Engineer: The target is the response regulatory domain of the sensor histidine kinase AtsR from Burkholderia thailandensis: HALVVDDNENARETLGAMLTALGIRADLRGTGKEGLRCFGECQHDIVVLDLELPDISGFEVAEQIRWATSPDAAKKTTILGVSAYESAMLKGDHAVFDAFVPKPIHLDTLNGIVSRLR

The starting nanobody, numbered sequentially along its chain, is: QVQLQESGGGLVQAGGSLRLSCAASGRTSELSNLGWFRQAPGKEREFVAAVIIIVDVSYYADSVKGRFTISRDNAKNTVFLQMNSLKPEDTAVYYCAGRVLRYSGGRLERHDYWGKGTQVTVSS

Here is the predicted structure of the unmutated complex.
Amino acid sequence: HALVVDDNENARETLGAMLTALGIRADLRGTGKEGLRCFGECQHDIVVLDLELPDISGFEVAEQIRWATSPDAAKKTTILGVSAYESAMLKGDHAVFDAFVPKPIHLDTLNGIVSRLR
Amino acid sequence: QVQLQESGGGLVQAGGSLRLSCAASGRTSELSNLGWFRQAPGKEREFVAAVIIIVDVSYYADSVKGRFTISRDNAKNTVFLQMNSLKPEDTAVYYCAGRVLRYSGGRLERHDYWGKGTQVTVSS
Repeated sequence: HALVVDDNENARETLGAMLTALGIRADLRGTGKEGLRCFGECQHDIVVLDLELPDISGFEVAEQIRWATSPDAAKKTTILGVSAYESAMLKGDHAVFDAFVPKPIHLDTLNGIVSRLR
Repeated sequence: QVQLQESGGGLVQAGGSLRLSCAASGRTSELSNLGWFRQAPGKEREFVAAVIIIVDVSYYADSVKGRFTISRDNAKNTVFLQMNSLKPEDTAVYYCAGRVLRYSGGRLERHDYWGKGTQVTVSS
């Protein structure tokens, strides 16, 4: 079960379709706050998160999700950062993300990351 | 700076209930998360429950879902943990914890704050 947070409708729908093709159910949200609300309700296994969001940064969203570290490591949220801007990926503590994926996102890239995390 | 003070711990029989309180003071307007962690003897500290403050949504560790409820008062400076159907496995020191997220020099920084902890003991 994945959460996709990206303010671009086409990118959001494309990511949803890619995740579905990989057998992964996805919730789609267009803002960081709506992403956090959805995460609080479902506590997704995978979060695909645009770093540039209209309300709060993807770094802020990731830090708020990651704060809940569980000693039960078998249930750990994977957070993937997505950016159209090469240098923008360095404007926060990128260690909060498990991986970064440049836009445009390719199915092969997503599949490789998801396969390693399963 | 944020200061966190827990209360409400104690000894209770299995199946019983306790309510923990955490009073936050200082620069509390910048808190992004507020919640509870616990540490049992010989184990690593583990997440229990928290509120994502900006959207006022609560989330829980799987081990406590359905039994524990986190809430805040009207002033939003106190968080509570209602613990029902307690089991011996819930025995631990419970810590109130908070996170502040702030931009400094164009970079996001995080600051975590911890209470001193309150002992919860569940006897059979």

Analyst: Every structure and outcome here is a computed prediction, not a laboratory measurement.

Engineer: What does I54P in the binder's CDR2 do?

Analyst: Predicted affinity decreases sharply. Ile54 rests against the target's Lys33, whereas the proline mutant has no reliable binding pose. Proline restricts the backbone and removes an amide hydrogen, so it may distort the loop. The starting design remains the incumbent.

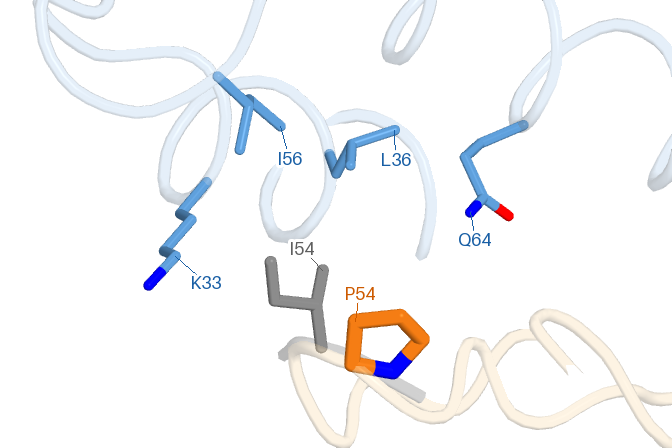
I54P, with the old side chain in gray, the new one in orange, and target residues Lys33, Leu36, Ile56 and Gln64 in blue. Only one of the repeated predictions is pictured each time, with dashes for its possible hydrogen bonds; the description keeps to bonds found in a majority of the models.

Engineer: How about R110L in CDR3?

Analyst: It underperforms in silico and is dropped. Arg110 forms salt bridges with the target's Glu63 and Asp93; with leucine, the binder's placement becomes uncertain. A neutral side chain probably suits this acidic patch less well.

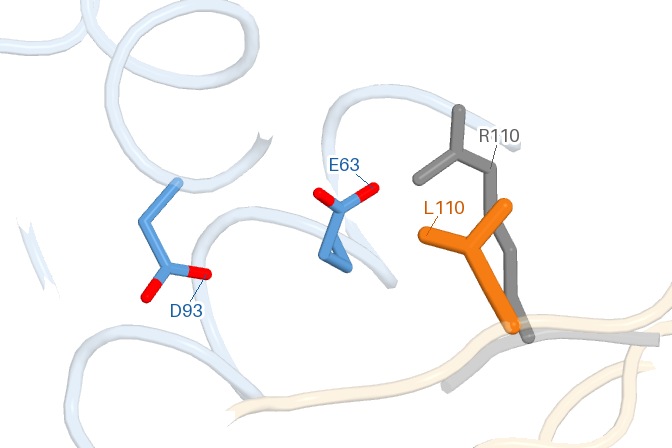
R110L beside target residues Glu63 and Asp93.

Engineer: And D112Y, further along CDR3?

Analyst: That is expected to hurt, so the incumbent stays. Asp112 grazes the target's Trp67, and tyrosine only brushes Trp67 and Glu63. Elsewhere, the binder's Ser32 and Asn33 lose packing against target Gln64, while Asn33 gains a hydrogen bond to it. These mixed shifts don't clearly explain the result.

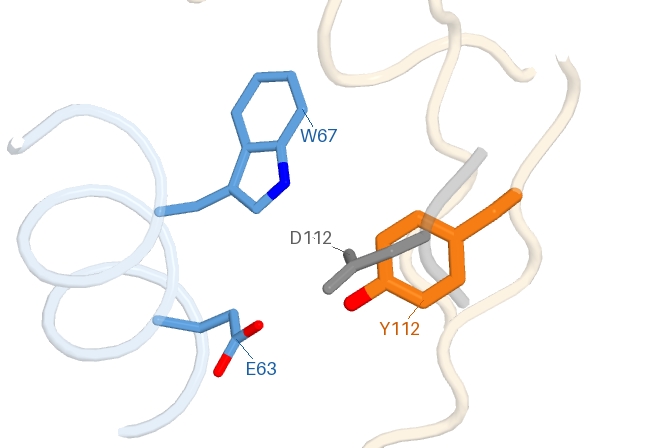
D112Y with target residues Glu63 and Trp67.

Engineer: What happens with L108A in the same loop?

Analyst: The calculation strongly disfavors it, and leucine stays. Leu108 lies against the target's Phe59 and Glu60, but the alanine mutant finds no convincing pose. A methyl group is probably too short to cover that nonpolar ring.

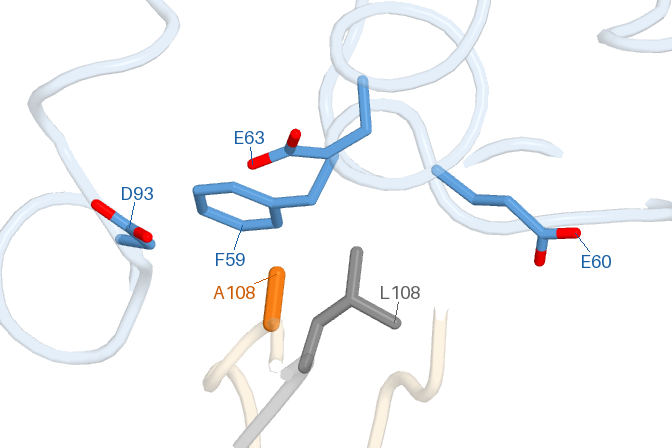
L108A near target residues Phe59, Glu60, Glu63 and Asp93.

Engineer: What about L34I in CDR1?

Analyst: Predicted affinity is essentially unchanged, so the incumbent keeps leucine. Both isomers only skim the target's Trp67, and moving a branch at such a marginal contact seems to matter little.

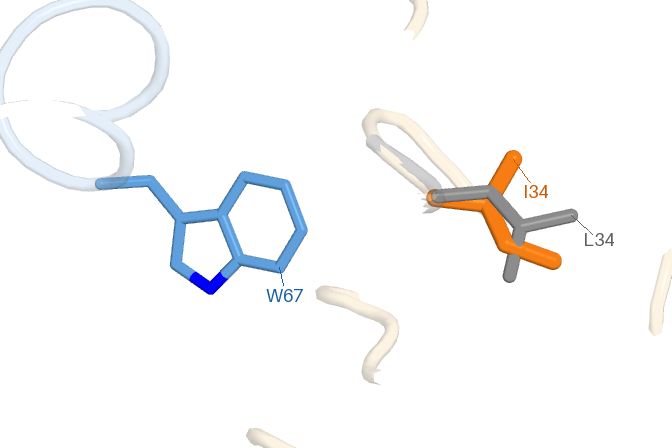
L34I alongside the target's Trp67.

Engineer: How does R99L in CDR3 fare?

Analyst: It outperforms the starting design in silico and becomes the incumbent. Arg99 touches the target's Trp67 and holds Glu63 through a salt bridge and a hydrogen bond to its backbone. Leucine gives up both bonds and packs against Gln64 and Trp67, while the binder's Arg110 loses its bridge to target Asp93. A compact nonpolar group beside the indole ring may outweigh those losses, since burying a charge means stripping away its water.

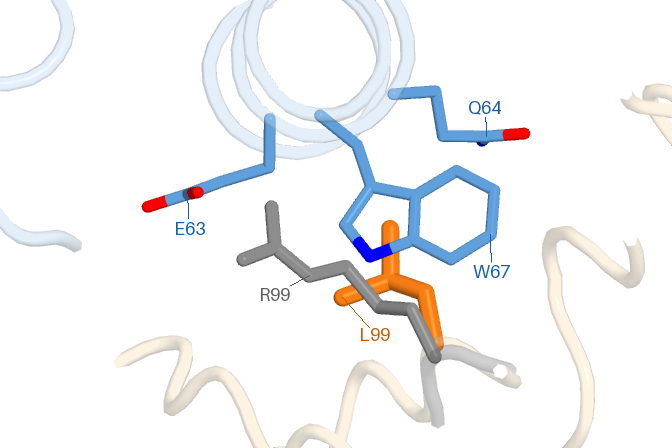
R99L with target residues Glu63, Gln64 and Trp67.

Engineer: On that background, what does V57F in CDR2 do?

Analyst: It is predicted to diminish binding greatly and is set aside. Val57 meets the target's Arg37 and Gly40. Phenylalanine also reaches Glu41, but the binder's Val55 loses contact with target Leu36 and Arg37. The ring may wedge the loop away from the helix, so that one residue's added contact costs a neighbor its fit.

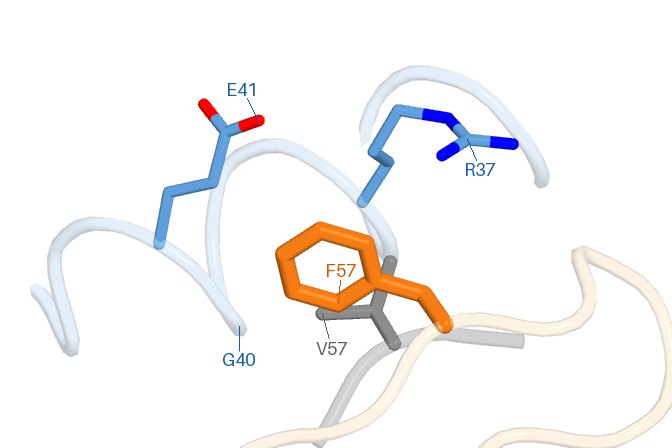
V57F beside target residues Arg37, Gly40 and Glu41.

Engineer: Back in CDR3, how does L108W do?

Analyst: It falls far below the incumbent in silico and is not kept. In the incumbent, Leu108 contacts the target's Phe59 and Glu60 and forms a backbone-to-backbone hydrogen bond with Lys91. Tryptophan also reaches target Ser57 but loses that bond, and the binder's Tyr103 and Arg107 lose their hydrogen bonds to target Ser57 and Gly92, respectively. The large ring may displace the loop. Since alanine also fares poorly, this position seems to suit a medium-sized side chain.

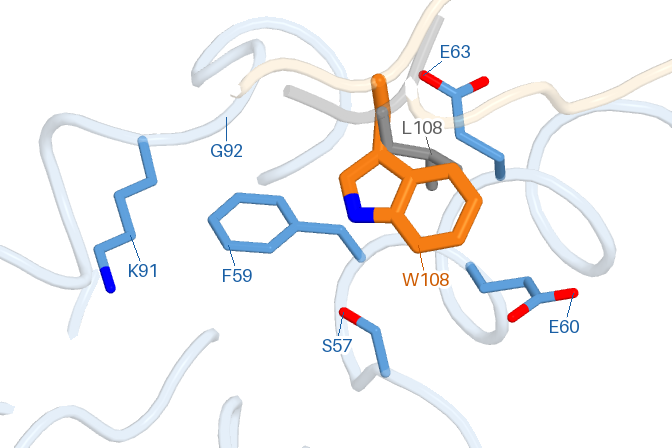
L108W with target residues Ser57, Phe59, Glu60, Glu63, Lys91 and Gly92.

Engineer: And I52N in CDR2?

Analyst: Predicted affinity decreases, and the incumbent stands. Isoleucine's contact with the target's Leu36 gives way to a hydrogen bond with Gln64. Other hydrogen bonds appear, but the binder's Tyr59 and Ala97 lose packing against target Gln43 and Trp67, respectively. The polar gains apparently don't repay the lost nonpolar contact.

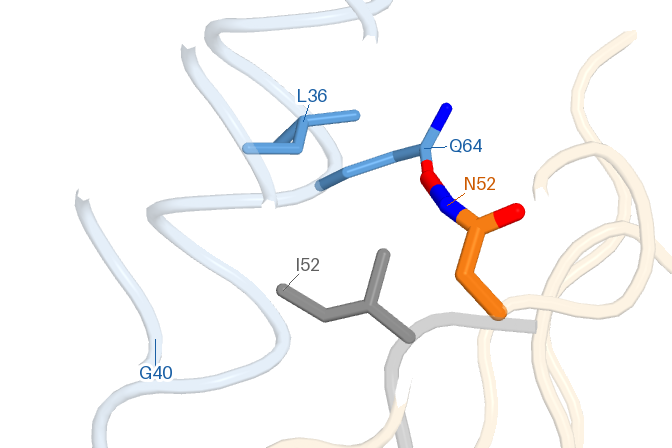
I52N near target residues Leu36, Gly40 and Gln64.

Engineer: What comes of V57L in that loop?

Analyst: This mutant underperforms badly in silico and is discarded. Valine sits against the target's Arg37 and Gly40, while leucine leaves the complex without a dependable pose. Taken with the phenylalanine result, that suggests little room for anything longer than valine.

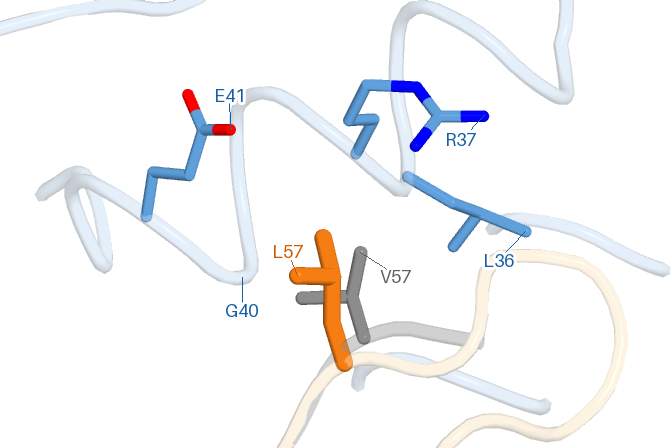
V57L with target residues Leu36, Arg37, Gly40 and Glu41.

Engineer: How about Y103D in CDR3?

Analyst: It is disfavored by the calculation, so tyrosine stays. Tyr103 hydrogen-bonds to the target's Ser57, whereas aspartate makes no lasting contact. The binder's Arg107 also loses its bond to the backbone of target Gly92. Aspartate is probably too short, and the target's nearby Glu60 may repel it.

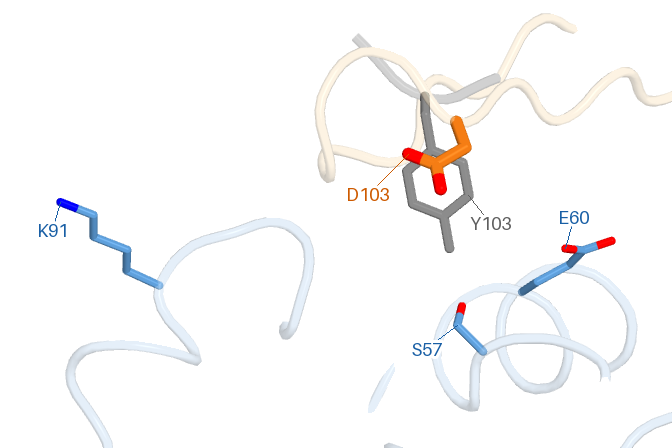
Y103D beside target residues Ser57, Glu60 and Lys91.

Engineer: What does L101Y in CDR3 give?

Analyst: A large decrease in predicted affinity, which leaves the incumbent in place. Leu101 nestles among the target's Glu60, Glu63 and Gln64, whose side chains have nonpolar stems despite their polar tips. With tyrosine, no trustworthy pose emerges, perhaps because the long, rigid ring cannot fit there.

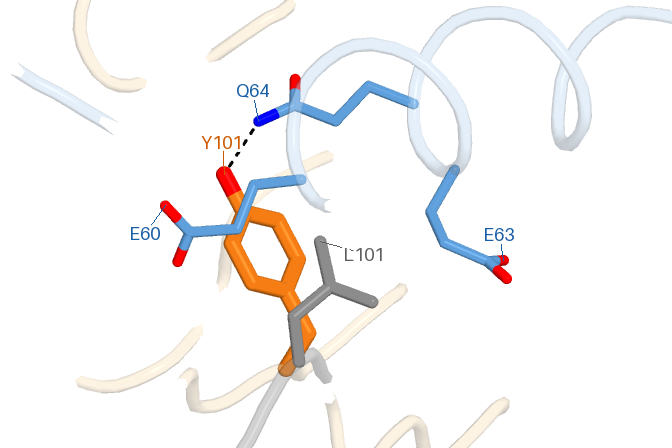
L101Y among target residues Glu60, Glu63 and Gln64.

Engineer: And G35S in CDR1?

Analyst: It comes out about level in silico and is not adopted. Gly35 hardly reaches the target's Trp67, while serine hydrogen-bonds to it. The binder's Ser32 and Asn33 gain hydrogen bonds too, but its Ala50 loses packing against target Trp67, as do its Asn33 and Leu99 against Gln64. The gains and losses plausibly cancel.

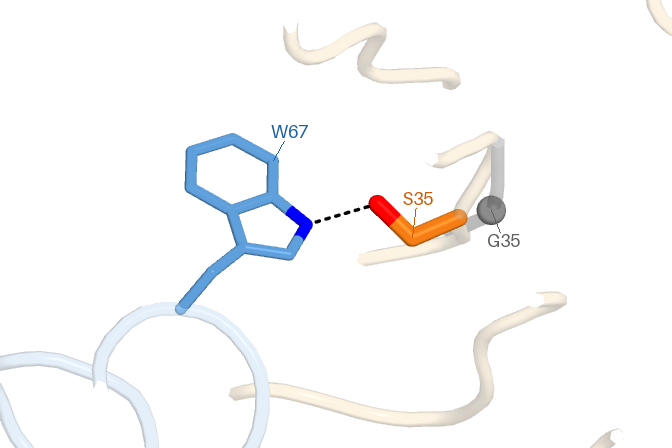
G35S next to the target's Trp67.

Engineer: What about V55Q in CDR2?

Analyst: That is expected to hurt severely, so valine is retained. Val55 contacts Lys33, Leu36 and Arg37 on a target helix, and the glutamine mutant cannot be placed with confidence. A longer, polar side chain likely fits poorly against leucine and the hydrocarbon stems of the basic residues.

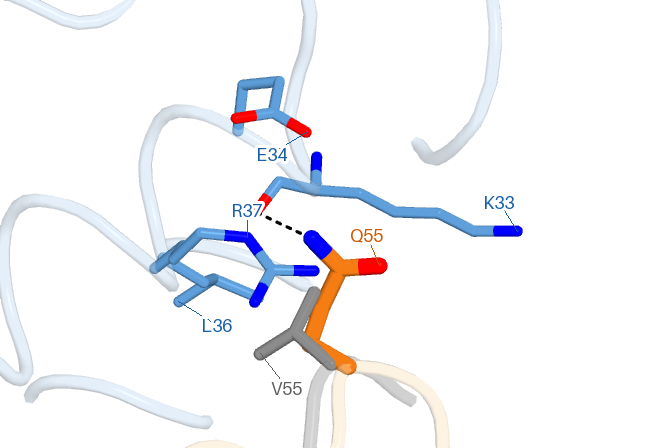
V55Q with target residues Lys33, Glu34, Leu36 and Arg37.

Engineer: How does A97Q, at the base of CDR3, compare?

Analyst: It is heavily disfavored by the calculation and goes no further. Ala97 sets its methyl group against the target's Trp67; with glutamine, the binding arrangement is uncertain. The extra atoms may occupy space that the tryptophan needs.

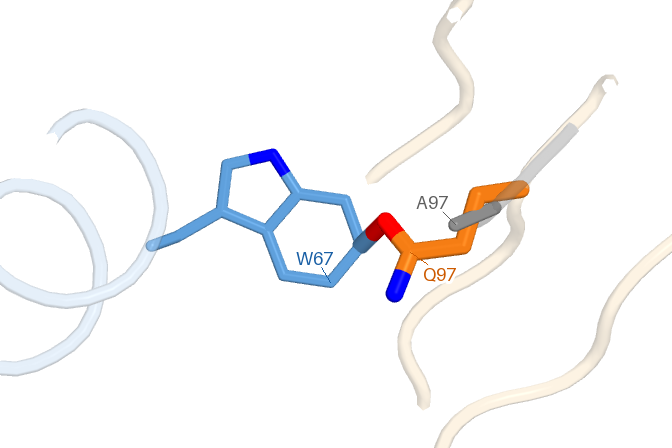
A97Q beside the target's Trp67.

Engineer: What happens with I52F in CDR2?

Analyst: It is predicted to boost binding and joins R99L in the incumbent. Ile52 packs only against the target's Leu36, while phenylalanine keeps that contact and adds Phe39, Gly40 and Gln64. The ring appears to fill spare room between target helices. A preference for nonpolar bulk here would also account for asparagine's poorer showing.

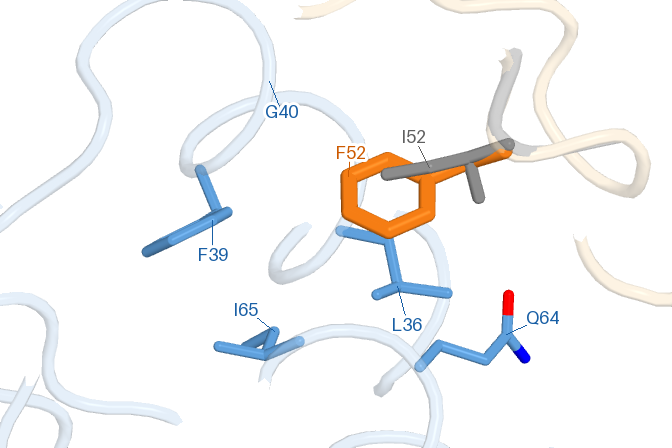
I52F among target residues Leu36, Phe39, Gly40, Gln64 and Ile65.

Engineer: And Y59R in the same loop?

Analyst: The calculation has no clear preference, so tyrosine remains. In the incumbent, Tyr59 lies against the target's Gly40 and Ala68. Arginine contacts Phe39 and Gly40 and hydrogen-bonds to the backbones of Phe39, Cys42 and Ala68. The binder's Phe47 and Phe52 gain contacts too, but its Val55 loses target Leu36 and its Tyr60 loses a backbone bond to target Gln43, which may offset the gains.

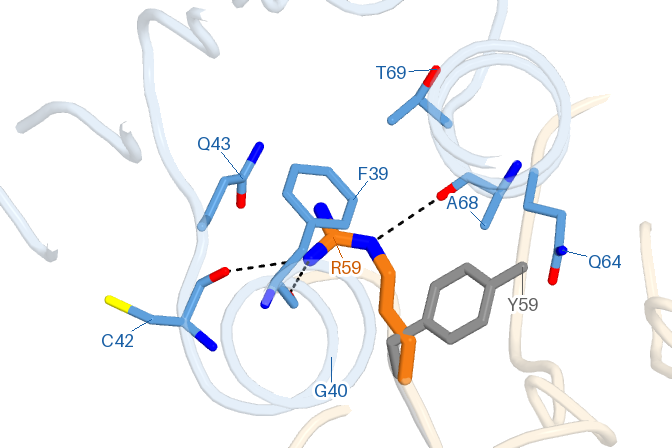
Y59R near target residues including Phe39, Gly40, Cys42, Gln43 and Ala68.

Engineer: What does R107K in CDR3 do?

Analyst: Predicted affinity holds about steady, and the incumbent keeps arginine. Arg107 leans on the target's Gly92 and hydrogen-bonds to the backbones of Leu90 and Gly92. Lysine retains only the packing, which suggests those bonds add little net benefit.

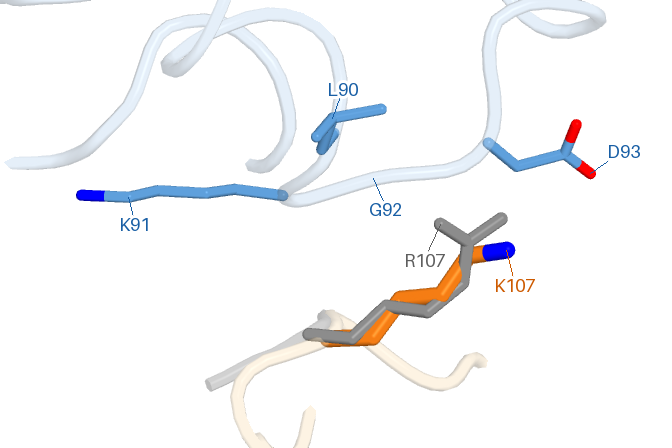
R107K beside target residues Leu90, Lys91, Gly92 and Asp93.

Engineer: Which design is best overall?

Analyst: The R99L/I52F mutant, which far outperforms the start in silico, though its interface is predicted with only moderate confidence. Its sequence is: QVQLQESGGGLVQAGGSLRLSCAASGRTSELSNLGWFRQAPGKEREFVAAVFIIVDVSYYADSVKGRFTISRDNAKNTVFLQMNSLKPEDTAVYYCAGLVLRYSGGRLERHDYWGKGTQVTVSS

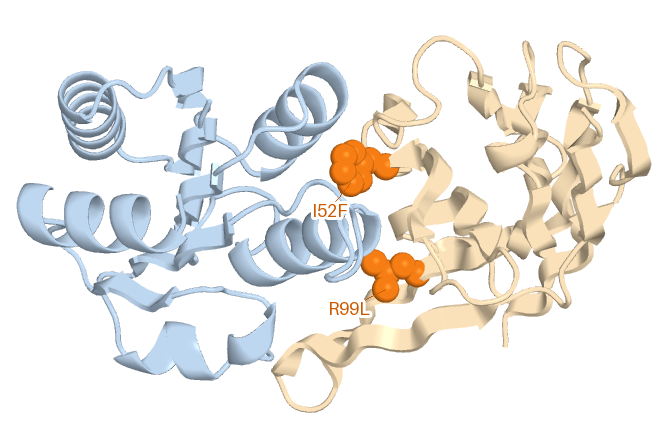
The whole final complex, with the target in pale blue, the binder in pale orange and the R99L/I52F side chains as orange spheres.

Engineer: So what does this target want from a binder?

Analyst: The predictions favor closely fitted nonpolar side chains against its helices. The target's Trp67 is surrounded by the binder's Asn33, Phe37, Ala50, Ala97 and Leu99. There, leucine is preferred to arginine at 99, and small alanine to glutamine at 97. Along the target helix running through Lys33 to Gly40, the favored binder residues are an aromatic at 52, isoleucine at 54 and compact valines at 55 and 57.

Around the target's Phe59, Glu60 and Glu63, the calculation prefers medium-sized leucines at binder positions 101 and 108. Beside them it favors Tyr103, which reaches target Ser57, and positively charged Arg110, which pairs with target Glu63. Binder positions 34, 35, 59 and 107 tolerate the one alternative tried at each.

The predictions argue against proline at 54, polar amides at 52 or 55, extra bulk at 57, 97, 101 or 108, trimming 108 to alanine, aspartate at 103, leucine at 110 and tyrosine at 112. Added hydrogen bonds alone are a poor guide to predicted affinity here, and both retained mutations place a suitably sized hydrophobic group against the target.